Side-chain replacements in a minibinder against an Rrf2 family protein

The target is an Rrf2 family protein from Actinomycetes: MHVTARSDYAIRAMLVIAAHDPVSVTAETLARAQKIPPSFLRGILTDLRRANLVFAQRGNEGGFTLARRAETIFVGDVLRAVGGGFTSVRGFSTADVVYFGEAVPLRAVWLDVEASIGAVVDSVSLATLLESQGAEVSRRQTA

The starting binder: ESFLEWLMKNGSIEDIKRALTHLINNYEVDEAKRAKGLPVEKDEDDDLTEEEYQSYKKLLAELEAQ

Folding the sequences together gives this model.
Amino acid sequence: MHVTARSDYAIRAMLVIAAHDPVSVTAETLARAQKIPPSFLRGILTDLRRANLVFAQRGNEGGFTLARRAETIFVGDVLRAVGGGFTSVRGFSTADVVYFGEAVPLRAVWLDVEASIGAVVDSVSLATLLESQGAEVSRRQTA
Amino acid sequence: ESFLEWLMKNGSIEDIKRALTHLINNYEVDEAKRAKGLPVEKDEDDDLTEEEYQSYKKLLAELEAQ
């Protein structure tokens, strides 16, 4: 699996929004907090809004909040919103790849890989990641 | 099916309140801009009619009273 820069930035942006929710976060603050290029961030936020993961507040002081609770938003949801899938084979989705002859069984192998990735990313919510960050900070403060 | 309609079937009360608050707030920002003659952002996904706005305000108030 290759995590694109766009997908990596999208998850990091979502974590900043989730950490501040219900207080909105501007695109400028998101870019600064996670060192995300603004050119990527505009398209990312559009995809996230269209996937119903964030709300965009109107007005000059507008920002972004979660569209639903952080415990109901999973890493896989963010990945699908900005990237459409977890794996590709020569530029095709695993569902669309075609093999012939002795290679026909390879498609099933790639589908199993994709399902295994899905099992991981669809079991980790943004809330879980934020709780893990809190636990890491506490361990460092008491070490 | 709108995201709010999906939430009414599948979401928690908290998620429904979030969505209502978002829609209501954006409508009110837009109305304040119109009253000042300022341009209003258009977004087919989030734009409300006056009838929807009044209905959603009543619903949010009922949910908050619980």
């Amino acid at each position: 699996m290759h995590v694109t820069a766009r997908s990596d930035y999208a998850i990091r942006a979502m974590l900043v929004i989730a950490a501040h929710d219900p207080v909105s976060v501007t695109a400028e603050t998101l870019a600064r907090a996670q060192k995300i290029p603004p050119s990527f961030l505009r398209g990312i936020l559009t995809d996230l809004r269209r996937a119903n993961l964030v709300f965009a507040q109107r007005g000059n002081e507008g920002g972004f909040t979660l569209a639903r609770r952080a415990e109901t938003i999973f890493v896989g949801d963010v990945l699908r919103a900005v990237g459409g899938g977890f794996t590709s084979v020569r530029g095709f989705s695993t569902a669309d790849v075609v093999y012939f002859g002795e290679a026909v069984p390879l498609r099933a192998v790639w589908l199993d890989v994709e399902a295994s990735i899905g099992a991981v990313v669809d079991s980790v919510s943004l809330a879980t990641l934020l709780e893990s960050q809190g636990a890491e900070v506490s361990r460092r403060q008491t070490a | 099916e709108s995201f709010l309609e999906w939430l009414m079937k599948n979401g928690s009360i908290e998620d429904i309140k979030r969505a209502l608050t978002h829609l209501i707030n954006n409508y009110e920002v837009d109305e304040a801009k119109r009253a000042k003659g300022l341009p209003v952002e258009k977004d087919e996904d989030d734009d409300l009619t006056e009838e929807e706005y009044q209905s959603y305000k009543k619903l949010l108030a009922e949910l908050e009273a619980q």

All structures and binding outcomes described here are computational predictions, not experimental measurements.

Trial 1 makes Asn26Asp/Lys33Tyr in the starting binder, which serves as the baseline, and the predicted result is a loss in affinity. In the baseline, Asn26 on helix 2 lies against target Arg58 and hydrogen bonds to its backbone, while Lys33 makes no lasting contact. The variant cannot be placed reliably on the target. Aspartate lacks the amide's hydrogen bond donor, but either replacement could be responsible.

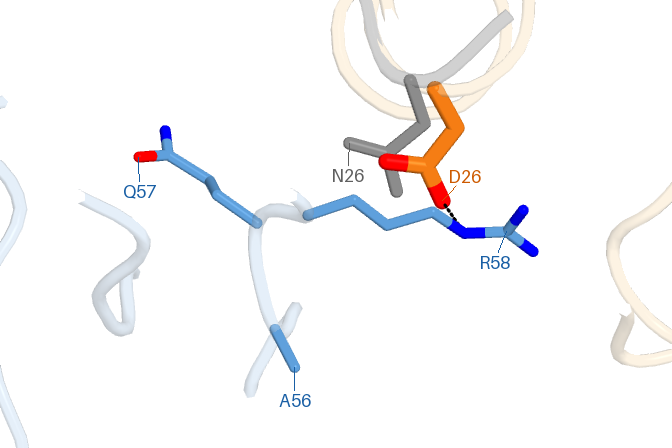
Asn26Asp near target Ala56, Gln57 and Arg58, with the old side chain gray, the new one orange and target residues blue. Each close-up shows one of several predicted models, with close polar atoms joined by dashes; the text counts only contacts that most of the models share.

With Phe3Tyr/Asp47Met in trial 2, the binder is predicted to hold the target about as firmly, and the baseline stands. Tyr3 on helix 1 keeps the ring's contacts with target Asn52, Phe55 and Ala67 and adds a hydrogen bond to the backbone of that alanine. Loop position 47 gives up its salt bridge to target Arg58, and binder Ser12 loses its hydrogen bond to target Arg69. The gain and losses may cancel.

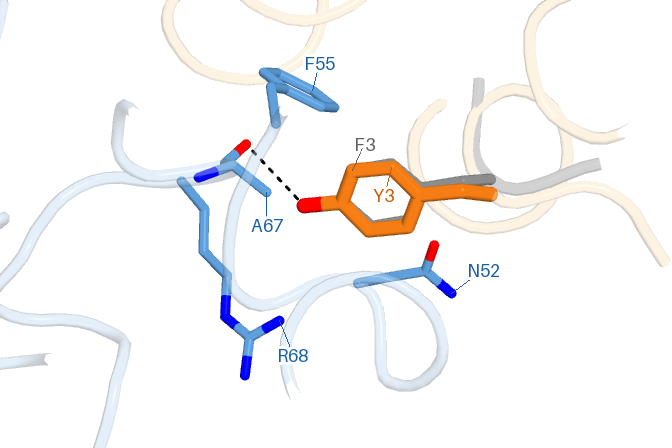
Phe3Tyr beside target Asn52, Phe55, Ala67 and Arg68.

The Phe3Leu/Ser12Glu variant of trial 3 is modelled as a worse binder than the baseline. Its bound position is uncertain. Leucine may cover target Phe55 less well than an aromatic ring, and glutamate replaces the short loop side chain that bonded to target Arg69.

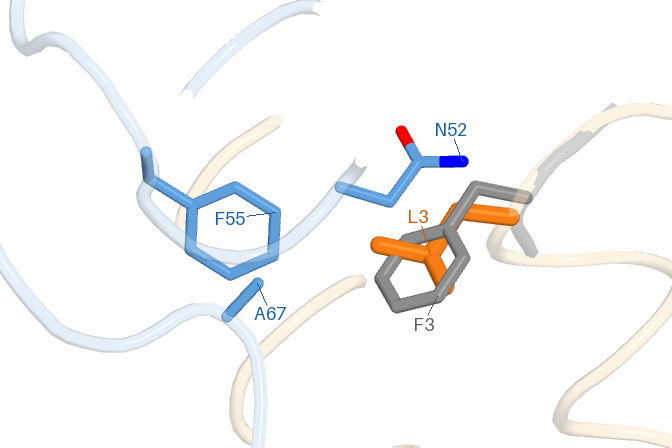
Phe3Leu beside target Asn52, Phe55 and Ala67.

For Glu14Ala/Asp15Tyr/Glu41Leu in trial 4, the prediction is lower affinity. On helix 2, Glu14 rests against target Arg69, while Asp15 forms a salt bridge with that arginine, bonds to its backbone and touches target Arg68. Loop residue Glu41 only grazes target Arg58. No dependable complex emerges, plausibly because three acids are removed opposite an arginine-rich surface.

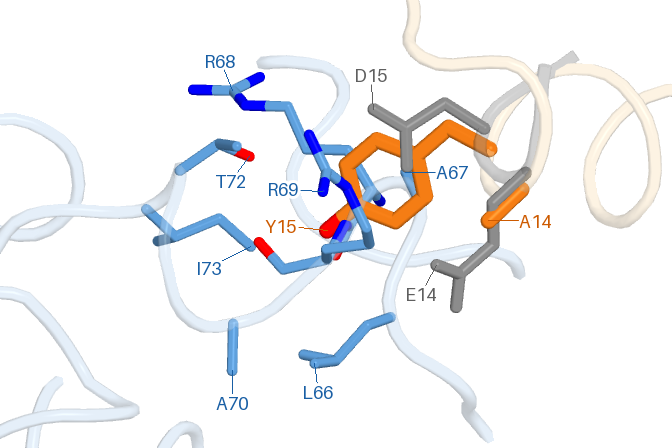
Asp15Tyr and Glu14Ala, laid onto the baseline pose, near target Arg68, Arg69 and their neighbours.

With Arg18Gln/Asp47Asn in trial 5, the binder is expected to hold the target less firmly. Arg18 on helix 2 pairs with target Asp21 and lies over target Phe55 and Ala67, while Asp47 pairs with target Arg58. Neutral amides can form neither salt bridge, which may explain why the variant has no well-defined placement.

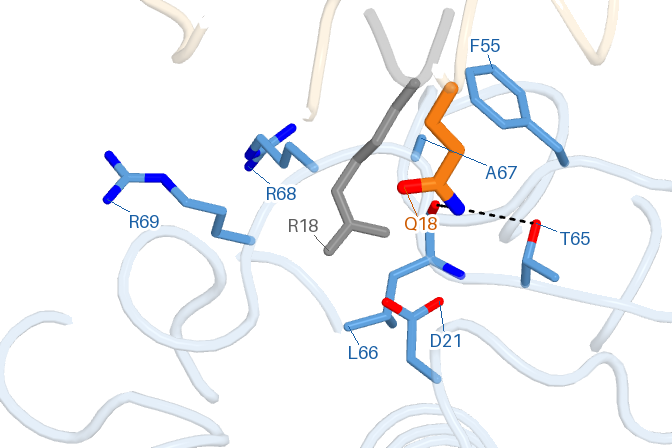
Arg18Gln near target Asp21, Phe55 and Thr65 through Arg69.

The Glu14Gln/His22Trp/Asp45Tyr variant of trial 6 looks like a weaker binder than the baseline in the prediction. His22 on helix 2 sits against target Phe55, where tryptophan may be too bulky. However, the variant also drops two negative charges, and its docking is too uncertain to separate these effects.

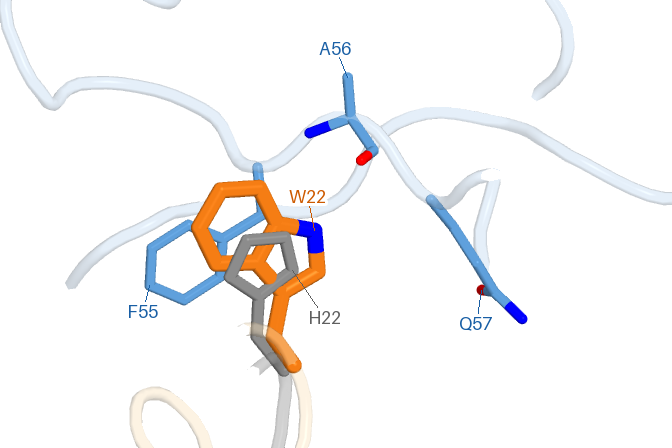
His22Trp beside target Phe55, Ala56 and Gln57.

Trial 7, Glu14Leu/Ala19Asn, gives a computed loss in affinity. The small Ala19 on helix 2 touches target Phe55, and a larger, polar amide may fit poorly against that ring. Leucine also removes an acid next to target Arg69. No reliable structure is available to test either idea.

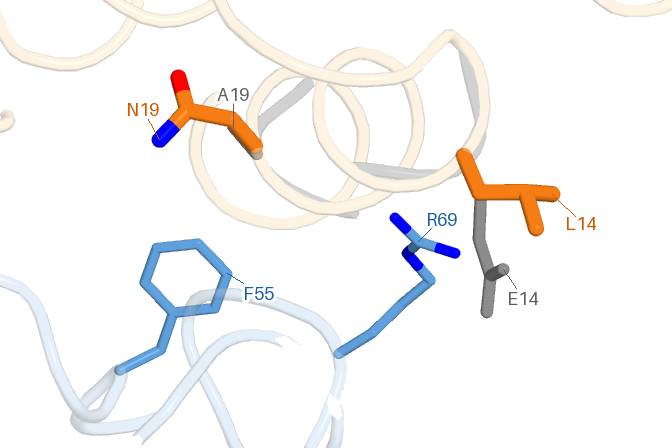
Glu14Leu and Ala19Asn with target Phe55 and Arg69.

With His22Leu/Asp43Trp in trial 8, the modelled hold on the target weakens. The replacements remove the histidine ring facing target Phe55 and the loop carboxylate paired with target Arg49. Either loss could account for the lack of a clear binding mode.

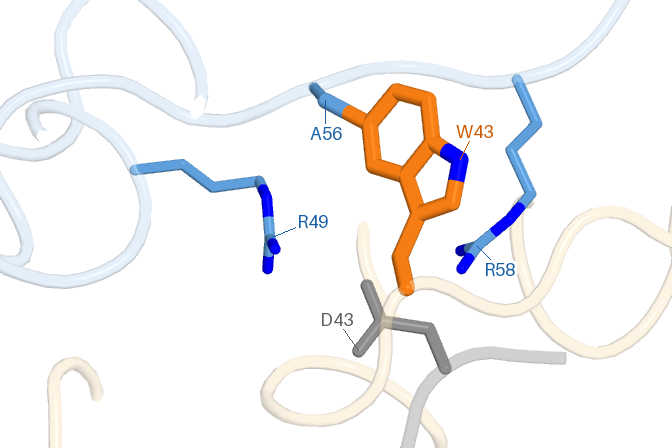
Asp43Trp near target Arg49, Ala56 and Arg58.

The Asp15Glu/Asp43Glu variant of trial 9 is predicted to bind about as well as the baseline and is not carried forward. Glu15 and Glu43 keep the salt bridges to target Arg69 and Arg49, respectively, suggesting that charge matters more here than length. Binder Arg18 gains a hydrogen bond to the backbone of target Leu66, while binder Ser12 and Glu14 lose their contacts with target Arg69.

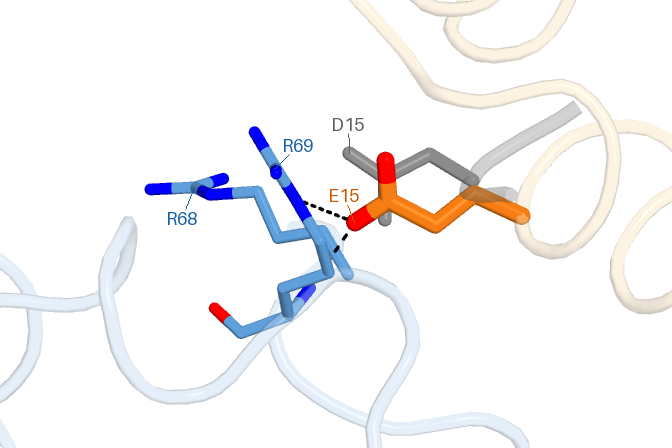
Asp15Glu beside target Arg68 and Arg69.

The prediction for Phe3Leu/Asn26Trp in trial 10 is reduced affinity. The complex is again poorly defined with leucine at position 3, consistent with a need for a ring there. The large indole introduced beside target Arg58 could also contribute.

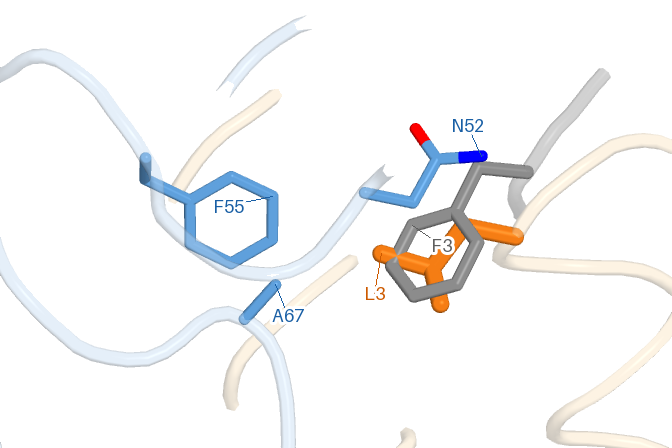
Phe3Leu with target Asn52, Phe55 and Ala67.

With Glu14Trp/Ala19Thr/His22Pro in trial 11, the binder is computed to hold the target less firmly. It finds no convincing pose. Proline breaks helical hydrogen bonding and threonine favors helices less than alanine does, so the stretch of helix 2 facing target Phe55 may be distorted.

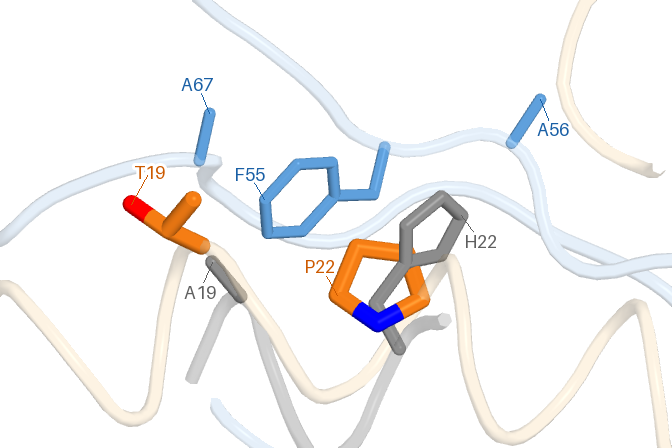
Ala19Thr and His22Pro, laid onto the baseline pose, near target Phe55, Ala56 and Ala67.

The Phe3Glu/Asp43Gln/Asp47Glu variant of trial 12 is modelled as a poorer binder than the baseline. Its contacts cannot be assigned with confidence. Likely costs are a charge in place of the ring against target Phe55 and a neutral amide in place of the acid paired with target Arg49.

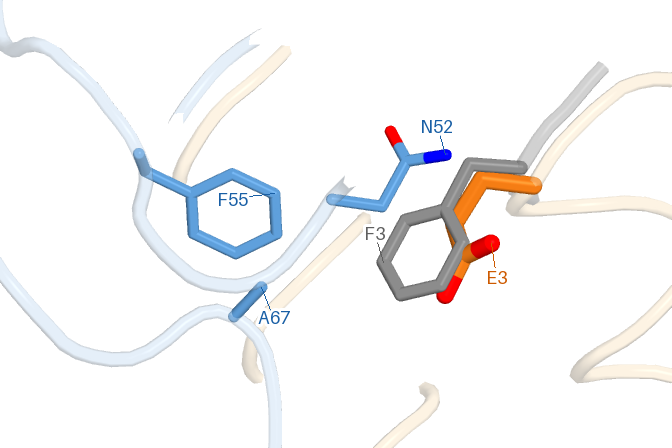
Phe3Glu beside target Asn52, Phe55 and Ala67.

For Glu14Gln/Asn26Arg in trial 13, affinity is expected to fall. The variant has no trustworthy placement, but it puts a positive charge by target Arg58 and removes a negative one by target Arg69, both probably unfavorable.

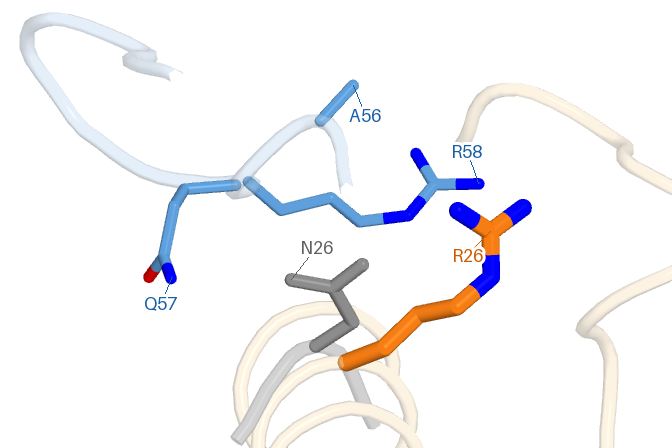
Asn26Arg near target Ala56, Gln57 and Arg58.

With Asn26Phe/Asp45Met in trial 14, the binder is predicted to hold the target far more firmly, and this variant becomes the baseline. Phe26 gives up the backbone hydrogen bond but still lies against target Arg58, whose flat, charged end can interact favorably with a ring. In the loop, Met45 reaches target Arg49 and Arg50, where aspartate had no stable contact. Binder Glu41 gains a backbone hydrogen bond with target Arg58, while binder Asp47 loses its salt bridge to it. Nonpolar packing along the arginines may explain the gain, though neither replacement is tested alone.

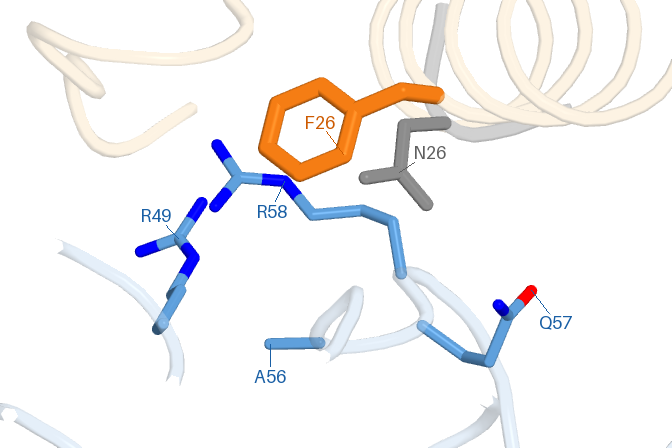
Asn26Phe near target Arg49, Ala56, Gln57 and Arg58.

The Val29Ala/Glu52Gln variant of trial 15 is modelled as a better binder than the baseline, and both replacements are kept. Ala29 on helix 2 touches target Arg58 as valine did, and binder position 52 on helix 3 makes no persistent contact in either form. The contacts do not explain the improvement.

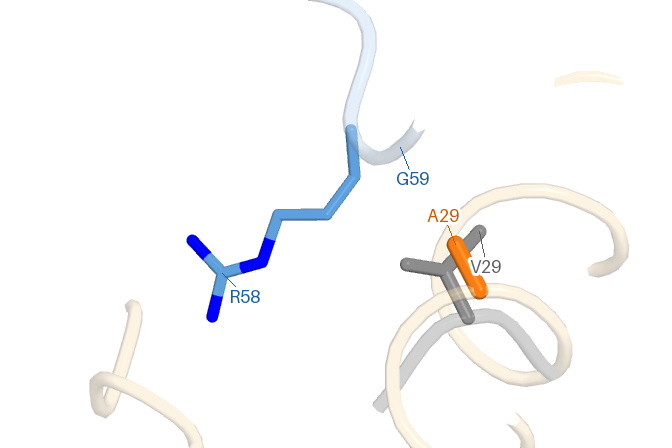
Val29Ala beside target Arg58 and Gly59.

Trial 16, Phe3Tyr/Thr21Ile/Glu28Lys, gives a predicted gain in affinity and becomes the baseline. Tyr3 again preserves the ring's packing and bonds to the backbone of target Ala67, this time with no loss of contacts elsewhere. The hydroxyl is a plausible contributor, although Ile21 and Lys28, which do not engage the target, could act through helix 2.

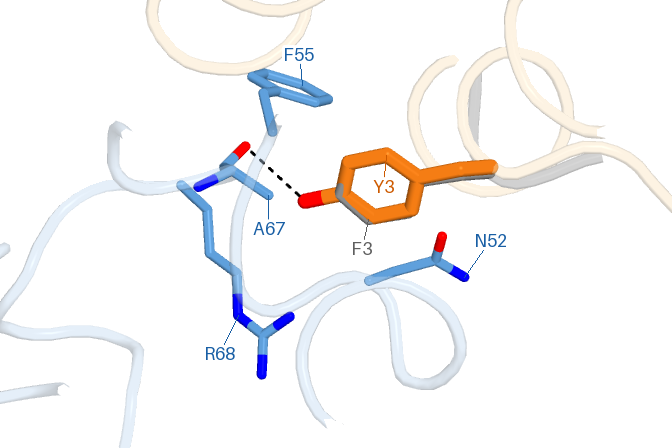
Phe3Tyr with target Asn52, Phe55, Ala67 and Arg68.

With Lys42Asp/Tyr56His in trial 17, the binder is expected to hold the target much less firmly. Loop position 42 only brushes target Arg58 before and after, and binder position 56 on helix 3 has no regular partner on the target. The unchanged contacts leave the loss unexplained, though an effect on the binder's own fold is possible.

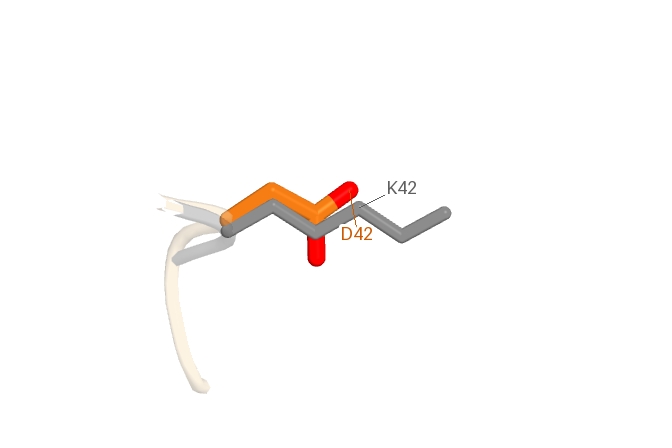
Lys42Asp, with no target residue close enough to be drawn.

The Lys42Asp/Asp47Ser variant of trial 18 is computed to be a worse binder than the baseline. In this baseline Asp47 again forms a salt bridge with target Arg58, which serine hardly reaches. That loss may matter, but Lys42Asp is shared with the previous trial and is also suspect.

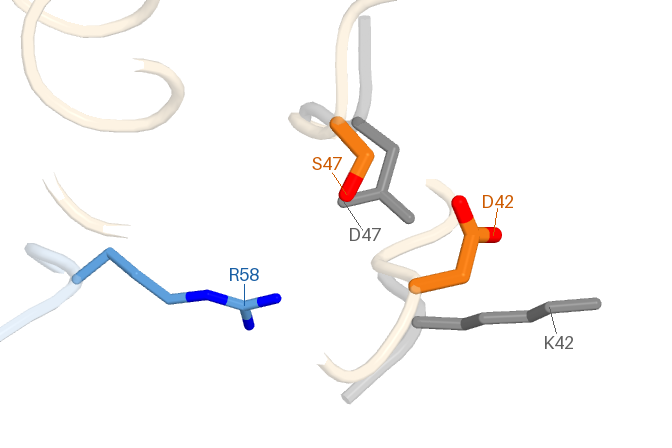
Asp47Ser and Lys42Asp with target Arg58.

For Lys17Met/Glu44Pro in trial 19, the prediction is a large loss in affinity. Neither position contacts the target consistently before or after, and binder Ala19 regains contact with target Phe55, so the interface offers no explanation. Proline may constrain the loop that presents Asp43 and Met45.

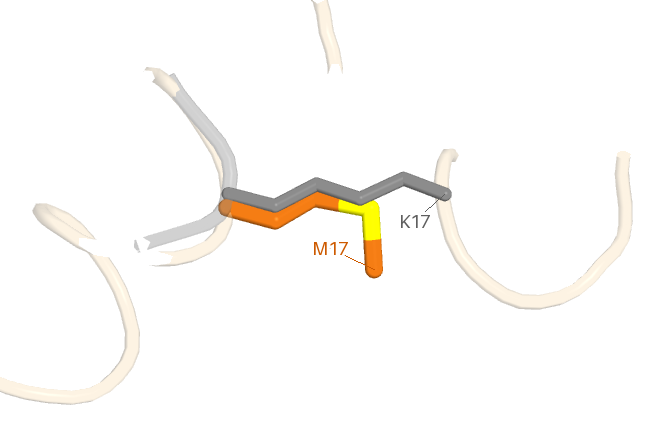
Lys17Met, with no target residue near enough to be shown.

The best design overall comes from trial 16 and is predicted to bind far better than the start, with a confidently modelled interface. It carries Phe3Tyr/Thr21Ile/Asn26Phe/Glu28Lys/Val29Ala/Asp45Met/Glu52Gln.

Its sequence: ESYLEWLMKNGSIEDIKRALIHLINFYKADEAKRAKGLPVEKDEMDDLTEEQYQSYKKLLAELEAQ

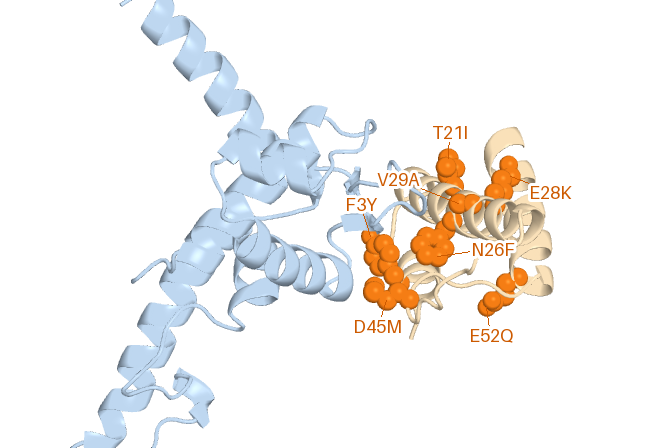
The final complex, with the target pale blue, the binder pale orange and side chains that differ from the start as orange spheres.

The predictions favor a binder that covers target Phe55 and meets the surrounding arginines with both acids and nonpolar side chains. Around target Phe55, they favor an aromatic ring at binder position 3, where tyrosine adds a bond to the target backbone, together with His22, a small residue at 19, and Arg18, which also pairs with target Asp21. Acids at binder positions 14 and 15 serve target Arg69, and those at 30, 43, 46 and 47 serve target Arg49 and Arg58, with glutamate tolerated at 15 and 43. The largest predicted gain comes with the combination of Phe26 against target Arg58 and Met45 against target Arg49 and Arg50.

The predictions generally disfavor variants that remove the ring at position 3, neutralize salt-bridging residues, put a charge at 26 or aspartate at 42, or introduce proline into helix 2 or the loop after it. Because every trial combines replacements, these preferences for individual positions remain inferences.